# Side-chain replacements in an antibody Fv against bacterial S23 ribosomal protein

A lysine projecting from a helix of the bacterial S23 ribosomal protein marked the site examined here, where it met two acidic side chains of an antibody Fv. All structures and effects on binding were computed from a model of the interface, and none was measured.

Target sequence: MMNKEPAKSFTDLLVWQKAHQFVLLAYRFSGNFPSAEIYGLTSQLRRAAVSIPANISEGFKRKGLADKVRLLNIAQGSLEECRYYLILAQDLGYGDSTTLMLHLEDTSKLLESYTKAIQQKLNS

Starting Fv, numbered sequentially along each chain: VH: QVQLVQSGAEVKKPGASVKVSCKAFGYTFTDYDIHWVRQAPGQGLEWVGWIIPDFGNAKYAQKFQGRVTMTRDTSISTAYMELSRLRSDDTAVYYCAREQRGEKGGLVLVWGQGTMVTVSS VL: DIQMTQSPSSVSASVGDRVTIACRASQDFVDGINWYQQRPGKAPQLLIYAADNLESGVPSRFSGSGSGTDFTLTINSLQPEDFATYYCQQDFIVPLTFGGGTKLEIK

Predicted complex (target, then binder):
């Protein structure tokens, strides 16, 4: 039985797992957008979505807590971009974003908790 | 009200497989991930894995990788866990559980009633 | 994997007593410790989430505290229905892990 096994890679982080799930769902959702959006909203949503787990991944390897928080804040910004794009996609009639928004909210809460925990460590 | 109803108790021989079902009521099945957790008699709780109902992909604890398969049928709002090559130490109550969304984040679980699986020669 | 160490593994107490159950995580970035109550033959039920937030419908005699790696569940003025097993759970690292449990028995 293993005595102690801390996170070995960013894939062990729950926040990363939920962010990655959101990306998968965002790709499926945006795949139904009109073809005219390939270089518009489709591209913008996918770029913002991928940025969330990408910045979590980069922050995991950073040695300094301040660097980790900075990258996590960038991930939070990309998450808010996604929130806007989901609102826009639904208002344009491209699809029902309800389920995807629920997954985004889960990721948002986990990311905020993770960022706060590191921030508290930094301020102690 | 949110409710998860599991299939009935199973008695199996070593080397067999078991498939436990978990039917969801009171919410949109594809909105929330389903976890499986087991509890051997007199022992604690052990996470087996989870499934994303919308996509159907699953992630398993390393201990169960290669012996467990989690699936679902979205048309009947039902998740399944199949455990193969059963051993006597797989004797446990197997719970399905849905994620509960809270204000503070984190991953809390709302549990089904459990399914006793007994593996005996 | 994050190891969750609960202590004590069991405790005998009387109605009206105050009981404190400890949970320690093997990694210090754990936030979102959840506490479950499990009565014999029943599924676990959520008591406390995110270390110190009481779930709706749970009596106020239950409280949670702690941060970092050290967390506690406190039950003030035990009632007969509180005799059960209590588990902490972390949700920071996959796989999710639970403490070994604390069995609270009537003296």
């Amino acid at each position: 039985m293993m005595n102690k096994e801390p996170a070995k890679s960013f894939t062990d982080l729950l926040v990363w797992q939920k962010a990655h799930q959101f990306v998968l769902l965002a790709y499926r959702f945006s795949g139904n957008f009109p073809s005219a959006e390939i270089y518009g909203l489709t591209s913008q949503l996918r770029r913002a979505a991928v940025s969330i787990p990408a910045n979590i991944s980069e922050g995991f390897k950073r040695k300094g807590l301040a660097d980790k928080v900075r990258l996590l804040n960038i991930a939070q910004g990309s998450l808010e971009e996604c929130r806007y794009y989901l609102i826009l996609a639904q208002d344009l009639g491209y699809g029902d974003s309800t389920t995807l928004m629920l997954h985004l909210e889960d990721t948002s809460k986990l990311l905020e908790s993770y960022t706060k925990a590191i921030q508290q460590k930094l301020n102690s | 009200q949110v409710q998860l109803v599991q299939s009935g108790a199973e008695v199996k021989k070593p080397g067999a497989s078991v498939k436990v079902s978990c039917k969801a009521f009171g919410y949109t099945f594809t909105d929330y991930d389903i976890h499986w957790v087991r509890q051997a008699p007199g022992q604690g709780l052990e996470w087996v894995g989870w499934i994303i109902p919308d996509f159907g992909n699953a992630k398993y604890a390393q201990k169960f990788q290669g012996r467990v398969t989690m699936t679902r049928d979205t048309s009947i709002s039902t998740a399944y866990m199949e455990l193969s090559r059963l051993r006597s130490d797989d004797t446990a109550v197997y719970y399905c559980a849905r994620e509960q969304r809270g204000e503070k984040g984190g991953l809390v679980l709302v549990w089904g009633q459990g399914t006793m699986v007994t593996v005996s020669s | 994997d994050i190891q969750m160490t609960q202590s004590p593994s069991s405790v005998s107490a009387s109605v009206g007593d105050r009981v404190t159950i400890a949970c320690r995580a093997s990694q210090d970035f754990v936030d979102g410790i959840n506490w479950y109550q499990q009565r014999p033959g029943k599924a676990p039920q959520l008591l406390i989430y995110a270390a110190d937030n009481l779930e709706s419908g749970v009596p106020s005699r239950f409280s949670g505290s702690g941060s970092g790696t050290d967390f506690t569940l406190t039950i003030n003025s035990l009632q007969p229905e509180d005799f059960a097993t209590y588990y902490c759970q972390q949700d920071f690292i996959v796989p999710l892990t639970f403490g070994g449990g604390t069995k609270l028995e009537i003296k």

That lysine, target K18, formed salt bridges with heavy-chain D33 and E99. Nearby, target L14 lay against heavy-chain W50 and L107 and light-chain V94. Each variant was made from, and compared with, the best design so far, called the parent.

## 1. Heavy-chain F55I and light-chain F92L

This pair was predicted to stabilize the complex. Heavy-chain I55 covered target L24, L25 and R28 as the phenylalanine had. Light-chain L92 kept the backbone hydrogen bond to target L14 and the contact with Y114, though not with L13. Smaller aliphatic groups apparently sufficed, but the contacts did not explain the gain. Both replacements were carried forward.

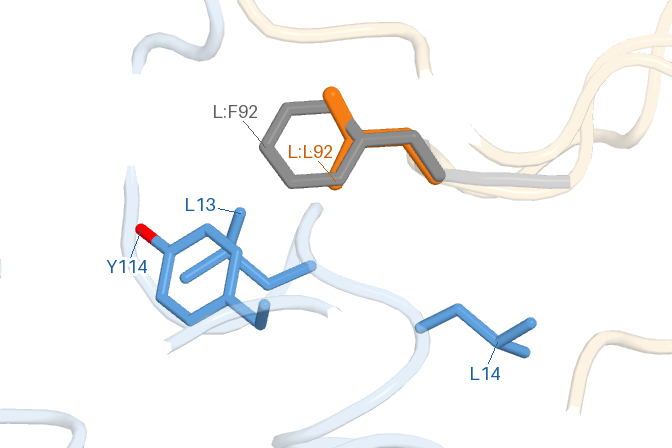
Light-chain F92L, with the old side chain in gray, the new in orange and target L13, L14 and Y114 in blue. Only one of the repeated predictions is pictured each time, with dashes for its possible hydrogen bonds; some don't hold up in repeat predictions, and the text doesn't count them.

## 2. Heavy-chain W50I, I52Y and G102Y

These replacements were predicted to be severely damaging. In the parent, heavy-chain W50 rested on target L14 and Q17, heavy-chain I52 touched target Q21, and the backbone of heavy-chain G102 hydrogen-bonded to target K109. The variant could not be placed reliably, so loss of the broad indole and crowding by the tyrosines remained only possible causes.

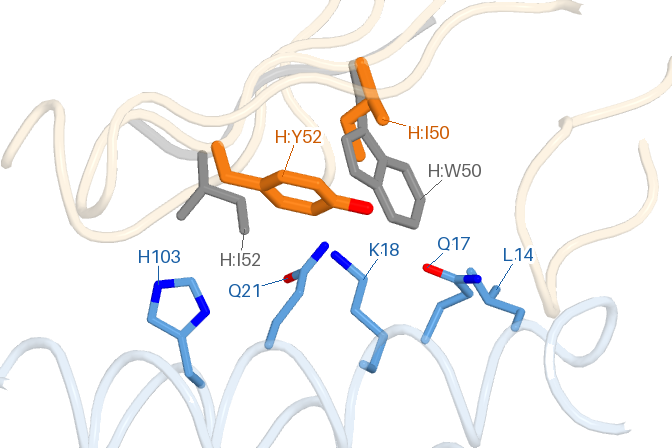
Heavy-chain I52Y and W50I, laid onto the parent's pose, with target L14, Q17, K18 and Q21.

## 3. Heavy-chain D54E and L107A

Together, these were predicted to destabilize the complex. Heavy-chain E54 preserved the aspartate's contacts with target L25 and R28, salt bridge included, whereas heavy-chain A107 no longer reached target L14. Lost hydrophobic cover seemed the likelier cost, and new contacts elsewhere did not offset it.

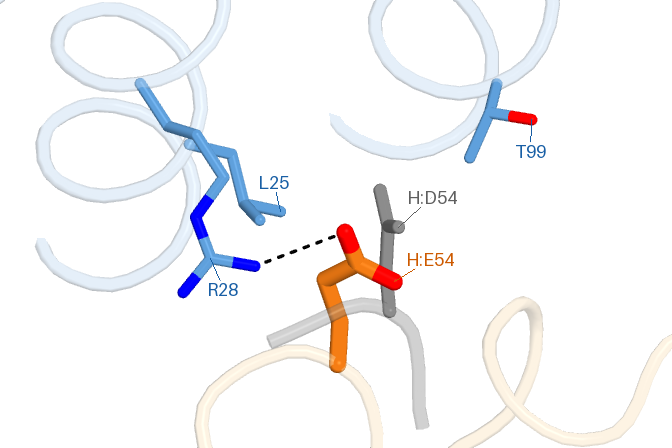
Heavy-chain D54E beside target L25, R28 and T99.

## 4. Heavy-chain R101E and G105E, light-chain Q27I

The combination was predicted to be damaging. Reversing the charge at heavy-chain 101 removed packing and a salt bridge with target D106, which would tend to repel a glutamate. This probably outweighed a new salt bridge from heavy-chain E105 to target K116. Light-chain I27 touched target P6, as the glutamine had.

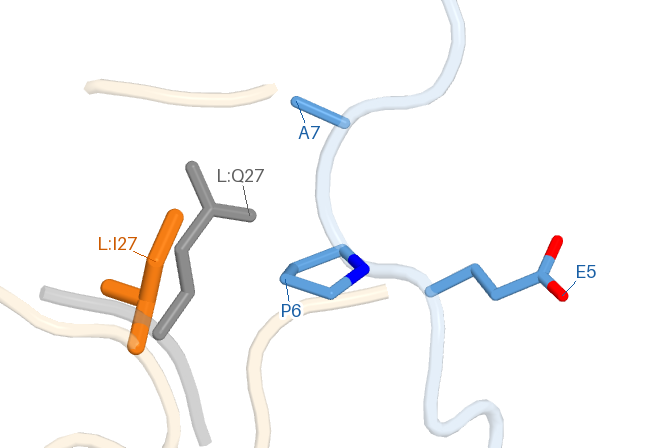
Light-chain Q27I beside target E5, P6 and A7.

## 5. Heavy-chain T30S, D54E and I55Q

Strong destabilization was predicted. Heavy-chain Q55 retained target L25 but lost L24 and R28, suggesting that an amide suited this largely nonpolar patch poorly. Heavy-chain E54 kept the salt bridge to target R28 without the backbone hydrogen bond, and heavy-chain D33 lost its hydrogen bond to target Q21. Heavy-chain 30 only grazed the target in either form.

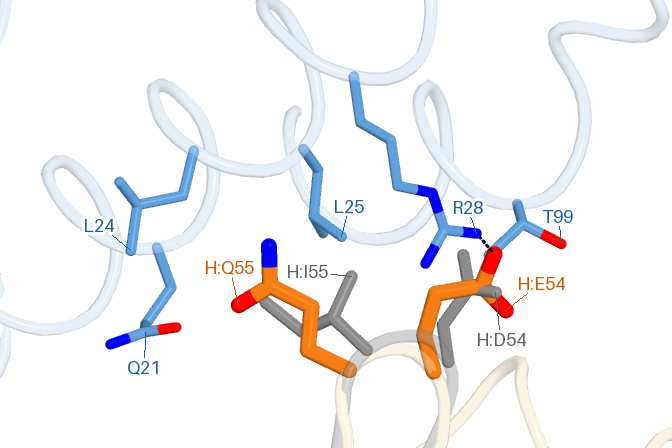
Heavy-chain D54E and I55Q with target Q21, L24, L25 and R28.

## 6. Heavy-chain E99K and light-chain D28Y

This variant was predicted to destabilize the complex greatly. It removed two acids that had formed salt bridges, heavy-chain E99 with target K18 and light-chain D28 with target K121. No dependable pose emerged, so repulsion between the new lysine and target K18 was plausible but unconfirmed.

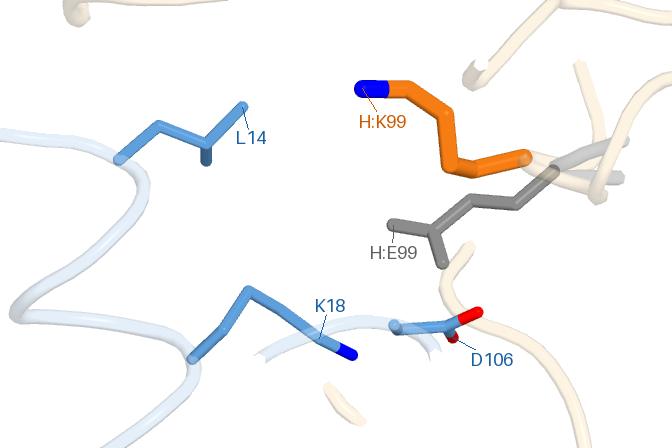
Heavy-chain E99K with target L14, K18 and D106.

## 7. Heavy-chain R101K, light-chain L92V and V94N

These changes were predicted to be highly damaging. Heavy-chain K101 maintained the salt bridge to target D106. Both light-chain positions kept their backbone hydrogen bonds, but V92 fell short of target Y114, and N94 left target L14 to hydrogen-bond with Q17. The new polar contact appeared a poor exchange for the lost nonpolar packing.

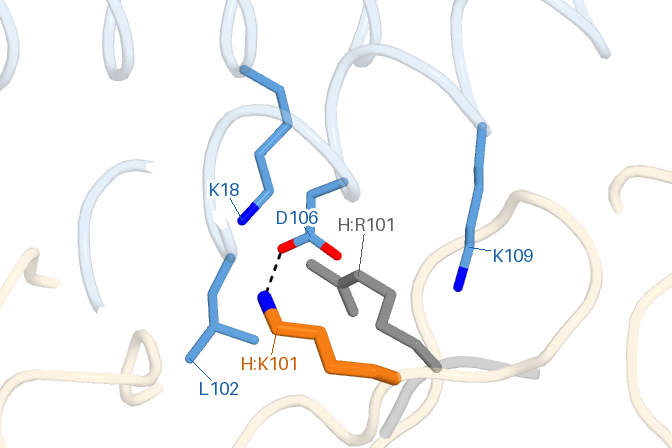
Heavy-chain R101K among target K18, L102, D106 and K109.

## 8. Heavy-chain E103D and L107A, light-chain I33L

A less stable complex was predicted. Heavy-chain D103 made fuller contact with target K109 than the glutamate had, while light-chain 33 stayed off the interface. As in variant 3, heavy-chain A107 gave up target L14, reinforcing the inference that this position needed bulk, although neither variant isolated it.

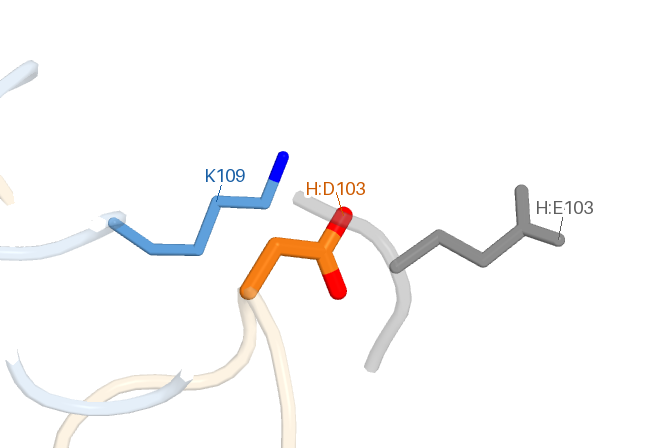
Heavy-chain E103D near target K109, with the parent laid onto the variant's pose.

## 9. Heavy-chain R101H and L107F, light-chain I93F

This set was predicted to be advantageous. Heavy-chain H101 exchanged the salt bridge with target D106 for a hydrogen bond, added packing against target K109 and L110, and removed the arginine's positive charge from beside target K18. Heavy-chain F107 held target L14 and also reached L110. Light-chain F93 met target A7, D12 and L13, as before. Broader coverage around target L110 may have contributed, but no single replacement could be credited. The variant became the parent.

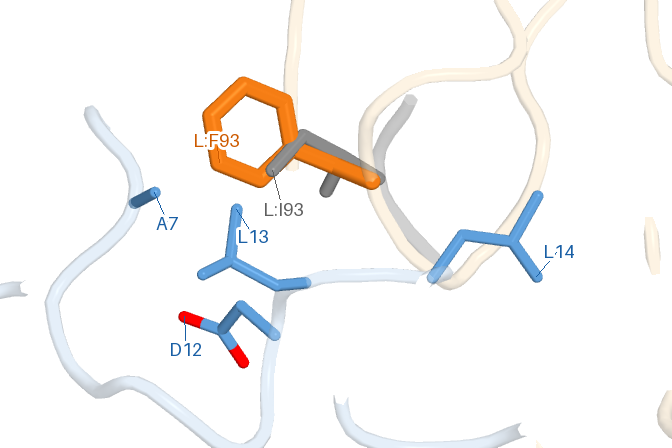
Light-chain I93F with target A7, D12, L13 and L14.

## 10. Heavy-chain N57Y and H101R, light-chain V30L

These replacements were predicted to be tolerated, without benefit, and the parent was retained. Heavy-chain R101 recovered the salt bridge to target D106 but gave up K109 and L110. Heavy-chain Y57 settled on target L24, which the asparagine had only brushed, while heavy-chain D54 lost its salt bridge to target R28. Light-chain 30 made no lasting contact. Gains and losses may have cancelled.

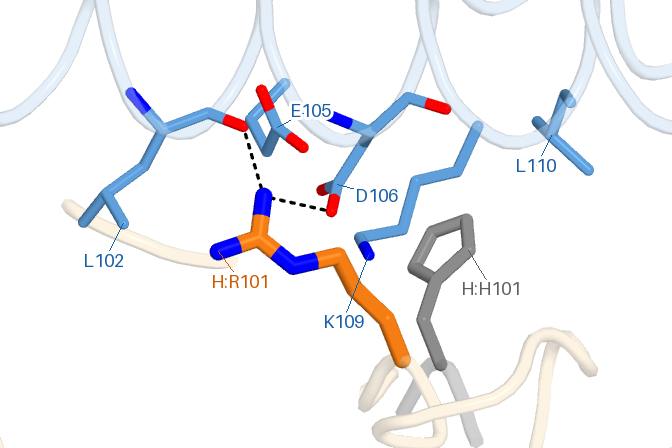
Heavy-chain H101R with target L102, D106, K109 and L110.

## 11. Heavy-chain W50S and light-chain L92W

The pair was predicted to destabilize the complex markedly. Serine at heavy-chain 50 abandoned target L14, Q17 and K18. Light-chain W92 spread across target S113, Y114 and A117 but left L13, and heavy-chain H101 and F107 lost target K109 and L110, respectively. Since variant 2 also lacked heavy-chain W50, its removal was a likely contributor.

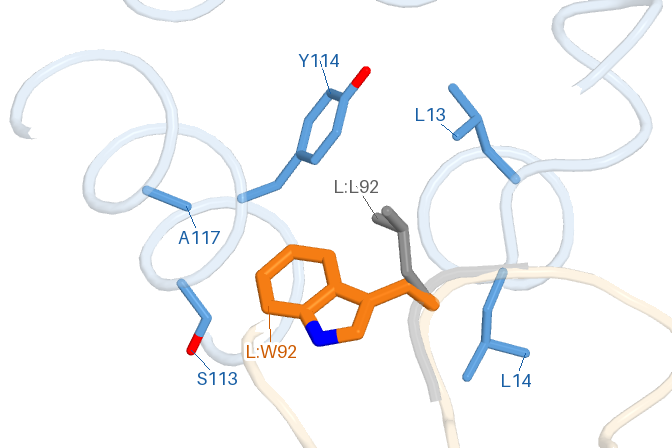
Light-chain L92W among target L13, L14, S113, Y114 and A117.

## 12. Heavy-chain D33Q, light-chain Q27I and V94T

Severe damage was predicted for this combination. The neutral heavy-chain Q33 lost both the salt bridge to target K18 and the hydrogen bond to Q21. Light-chain T94 turned from target L14 to Q17, much as asparagine had, and light-chain I27 left target P6. The pose shifted, and heavy-chain W50 lost target L14 and K18. Disruption at the centre of the site probably outweighed the contacts gained elsewhere.

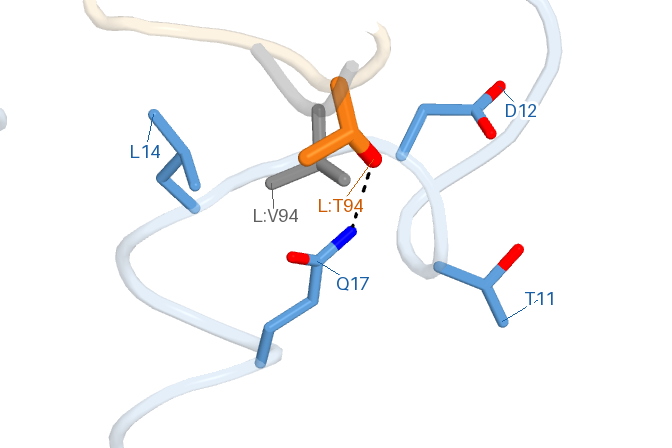
Light-chain V94T with target T11, D12, L14 and Q17.

## 13. Heavy-chain D31W and light-chain V30I

Predicted stability was essentially unchanged, and neither replacement was kept. Heavy-chain W31 traded a hydrogen bond to target T99 for packing on T98 and T99, while retaining L102. This position seemed to accept either chemistry. Light-chain 30 again had no consistent partner.

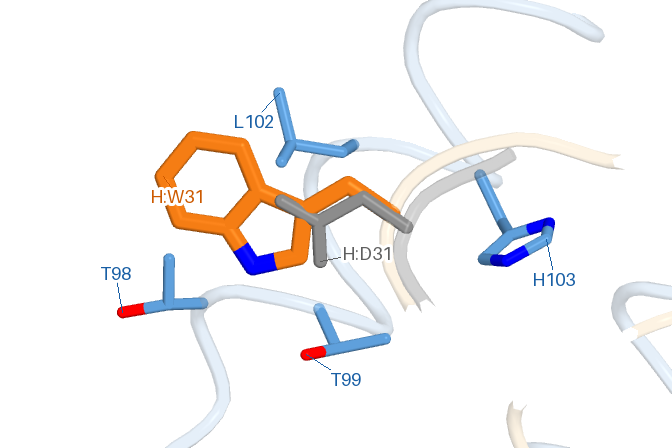
Heavy-chain D31W beside target T98, T99, L102 and H103.

## 14. Light-chain L92F and F93M

This variant was predicted to be tolerated but did not displace the parent. Light-chain F92 reproduced the leucine's contacts with target L13, L14 and Y114. Light-chain M93 kept target D12 but lost A7 and L13, suggesting that those contacts were dispensable or compensated.

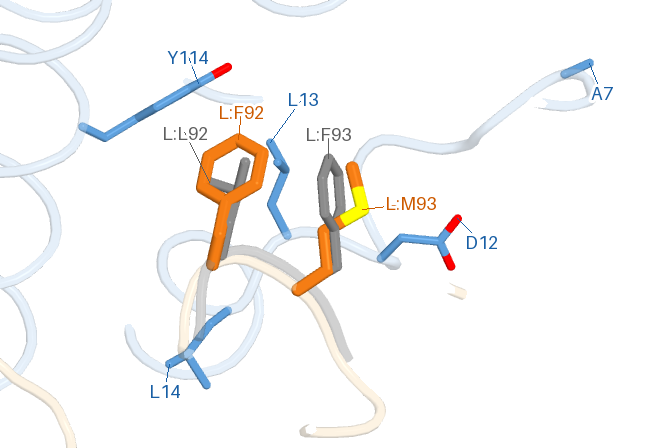
Light-chain L92F and F93M with target A7, D12, L13, L14 and Y114.

## 15. Light-chain D28S and D31E

The two replacements were predicted to be damaging. Light-chain S28 could not maintain the salt bridge to target K121, while light-chain E31 made closer contact with target A117 than the aspartate had. Loss of the charge pair was the more plausible cause, consistent with variant 6.

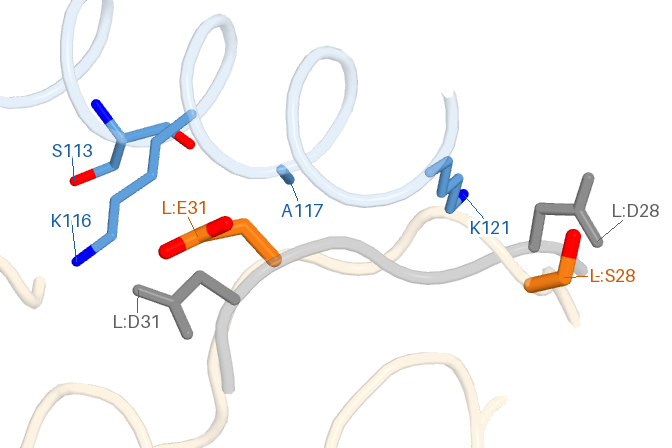
Light-chain D31E and D28S with target S113, K116, A117 and K121.

## What the target favored

The best design was variant 9, carrying heavy-chain F55I, R101H and L107F and light-chain F92L and I93F. Its interface was modelled with confidence, and its complex was predicted to be far more stable than the starting one.

Final Fv: VH: QVQLVQSGAEVKKPGASVKVSCKAFGYTFTDYDIHWVRQAPGQGLEWVGWIIPDIGNAKYAQKFQGRVTMTRDTSISTAYMELSRLRSDDTAVYYCAREQHGEKGGFVLVWGQGTMVTVSS VL: DIQMTQSPSSVSASVGDRVTIACRASQDFVDGINWYQQRPGKAPQLLIYAADNLESGVPSRFSGSGSGTDFTLTINSLQPEDFATYYCQQDLFVPLTFGGGTKLEIK

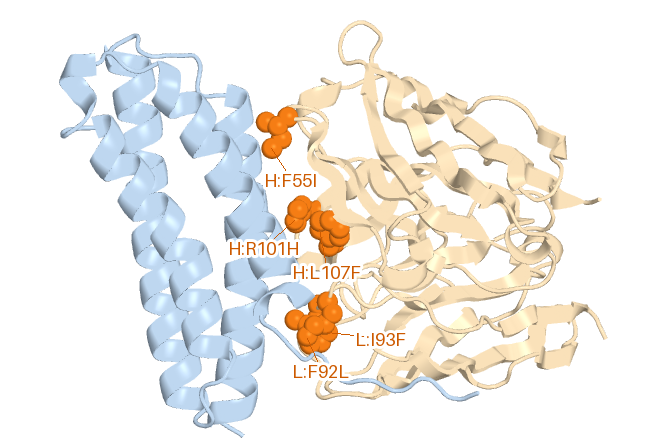
The final complex, with the target in pale blue, the binder in pale orange and side chains that differ from the start as orange spheres.

Because replacements always came in groups, preferences at single positions remained inferences. The predictions favored a nonpolar enclosure for target L14, built from tryptophan at heavy-chain 50, a large hydrophobe at heavy-chain 107 and valine at light-chain 94. They also favored acids facing the target's lysines: heavy-chain D33 and E99 for K18, and light-chain D28 for K121.

Around this core, the preferred designs had heavy-chain D54 against target R28, a hydrophobe at heavy-chain 55 on target L24 and L25, histidine or arginine at heavy-chain 101 facing target D106, and leucine or phenylalanine at light-chain 92 on target Y114. Heavy-chain 31 and light-chain 93 were more permissive. The predictions argued against shrinking heavy-chain 50 or 107, making heavy-chain 55 or light-chain 94 polar, placing an acid opposite target D106, and removing the acids paired with target K18 and K121.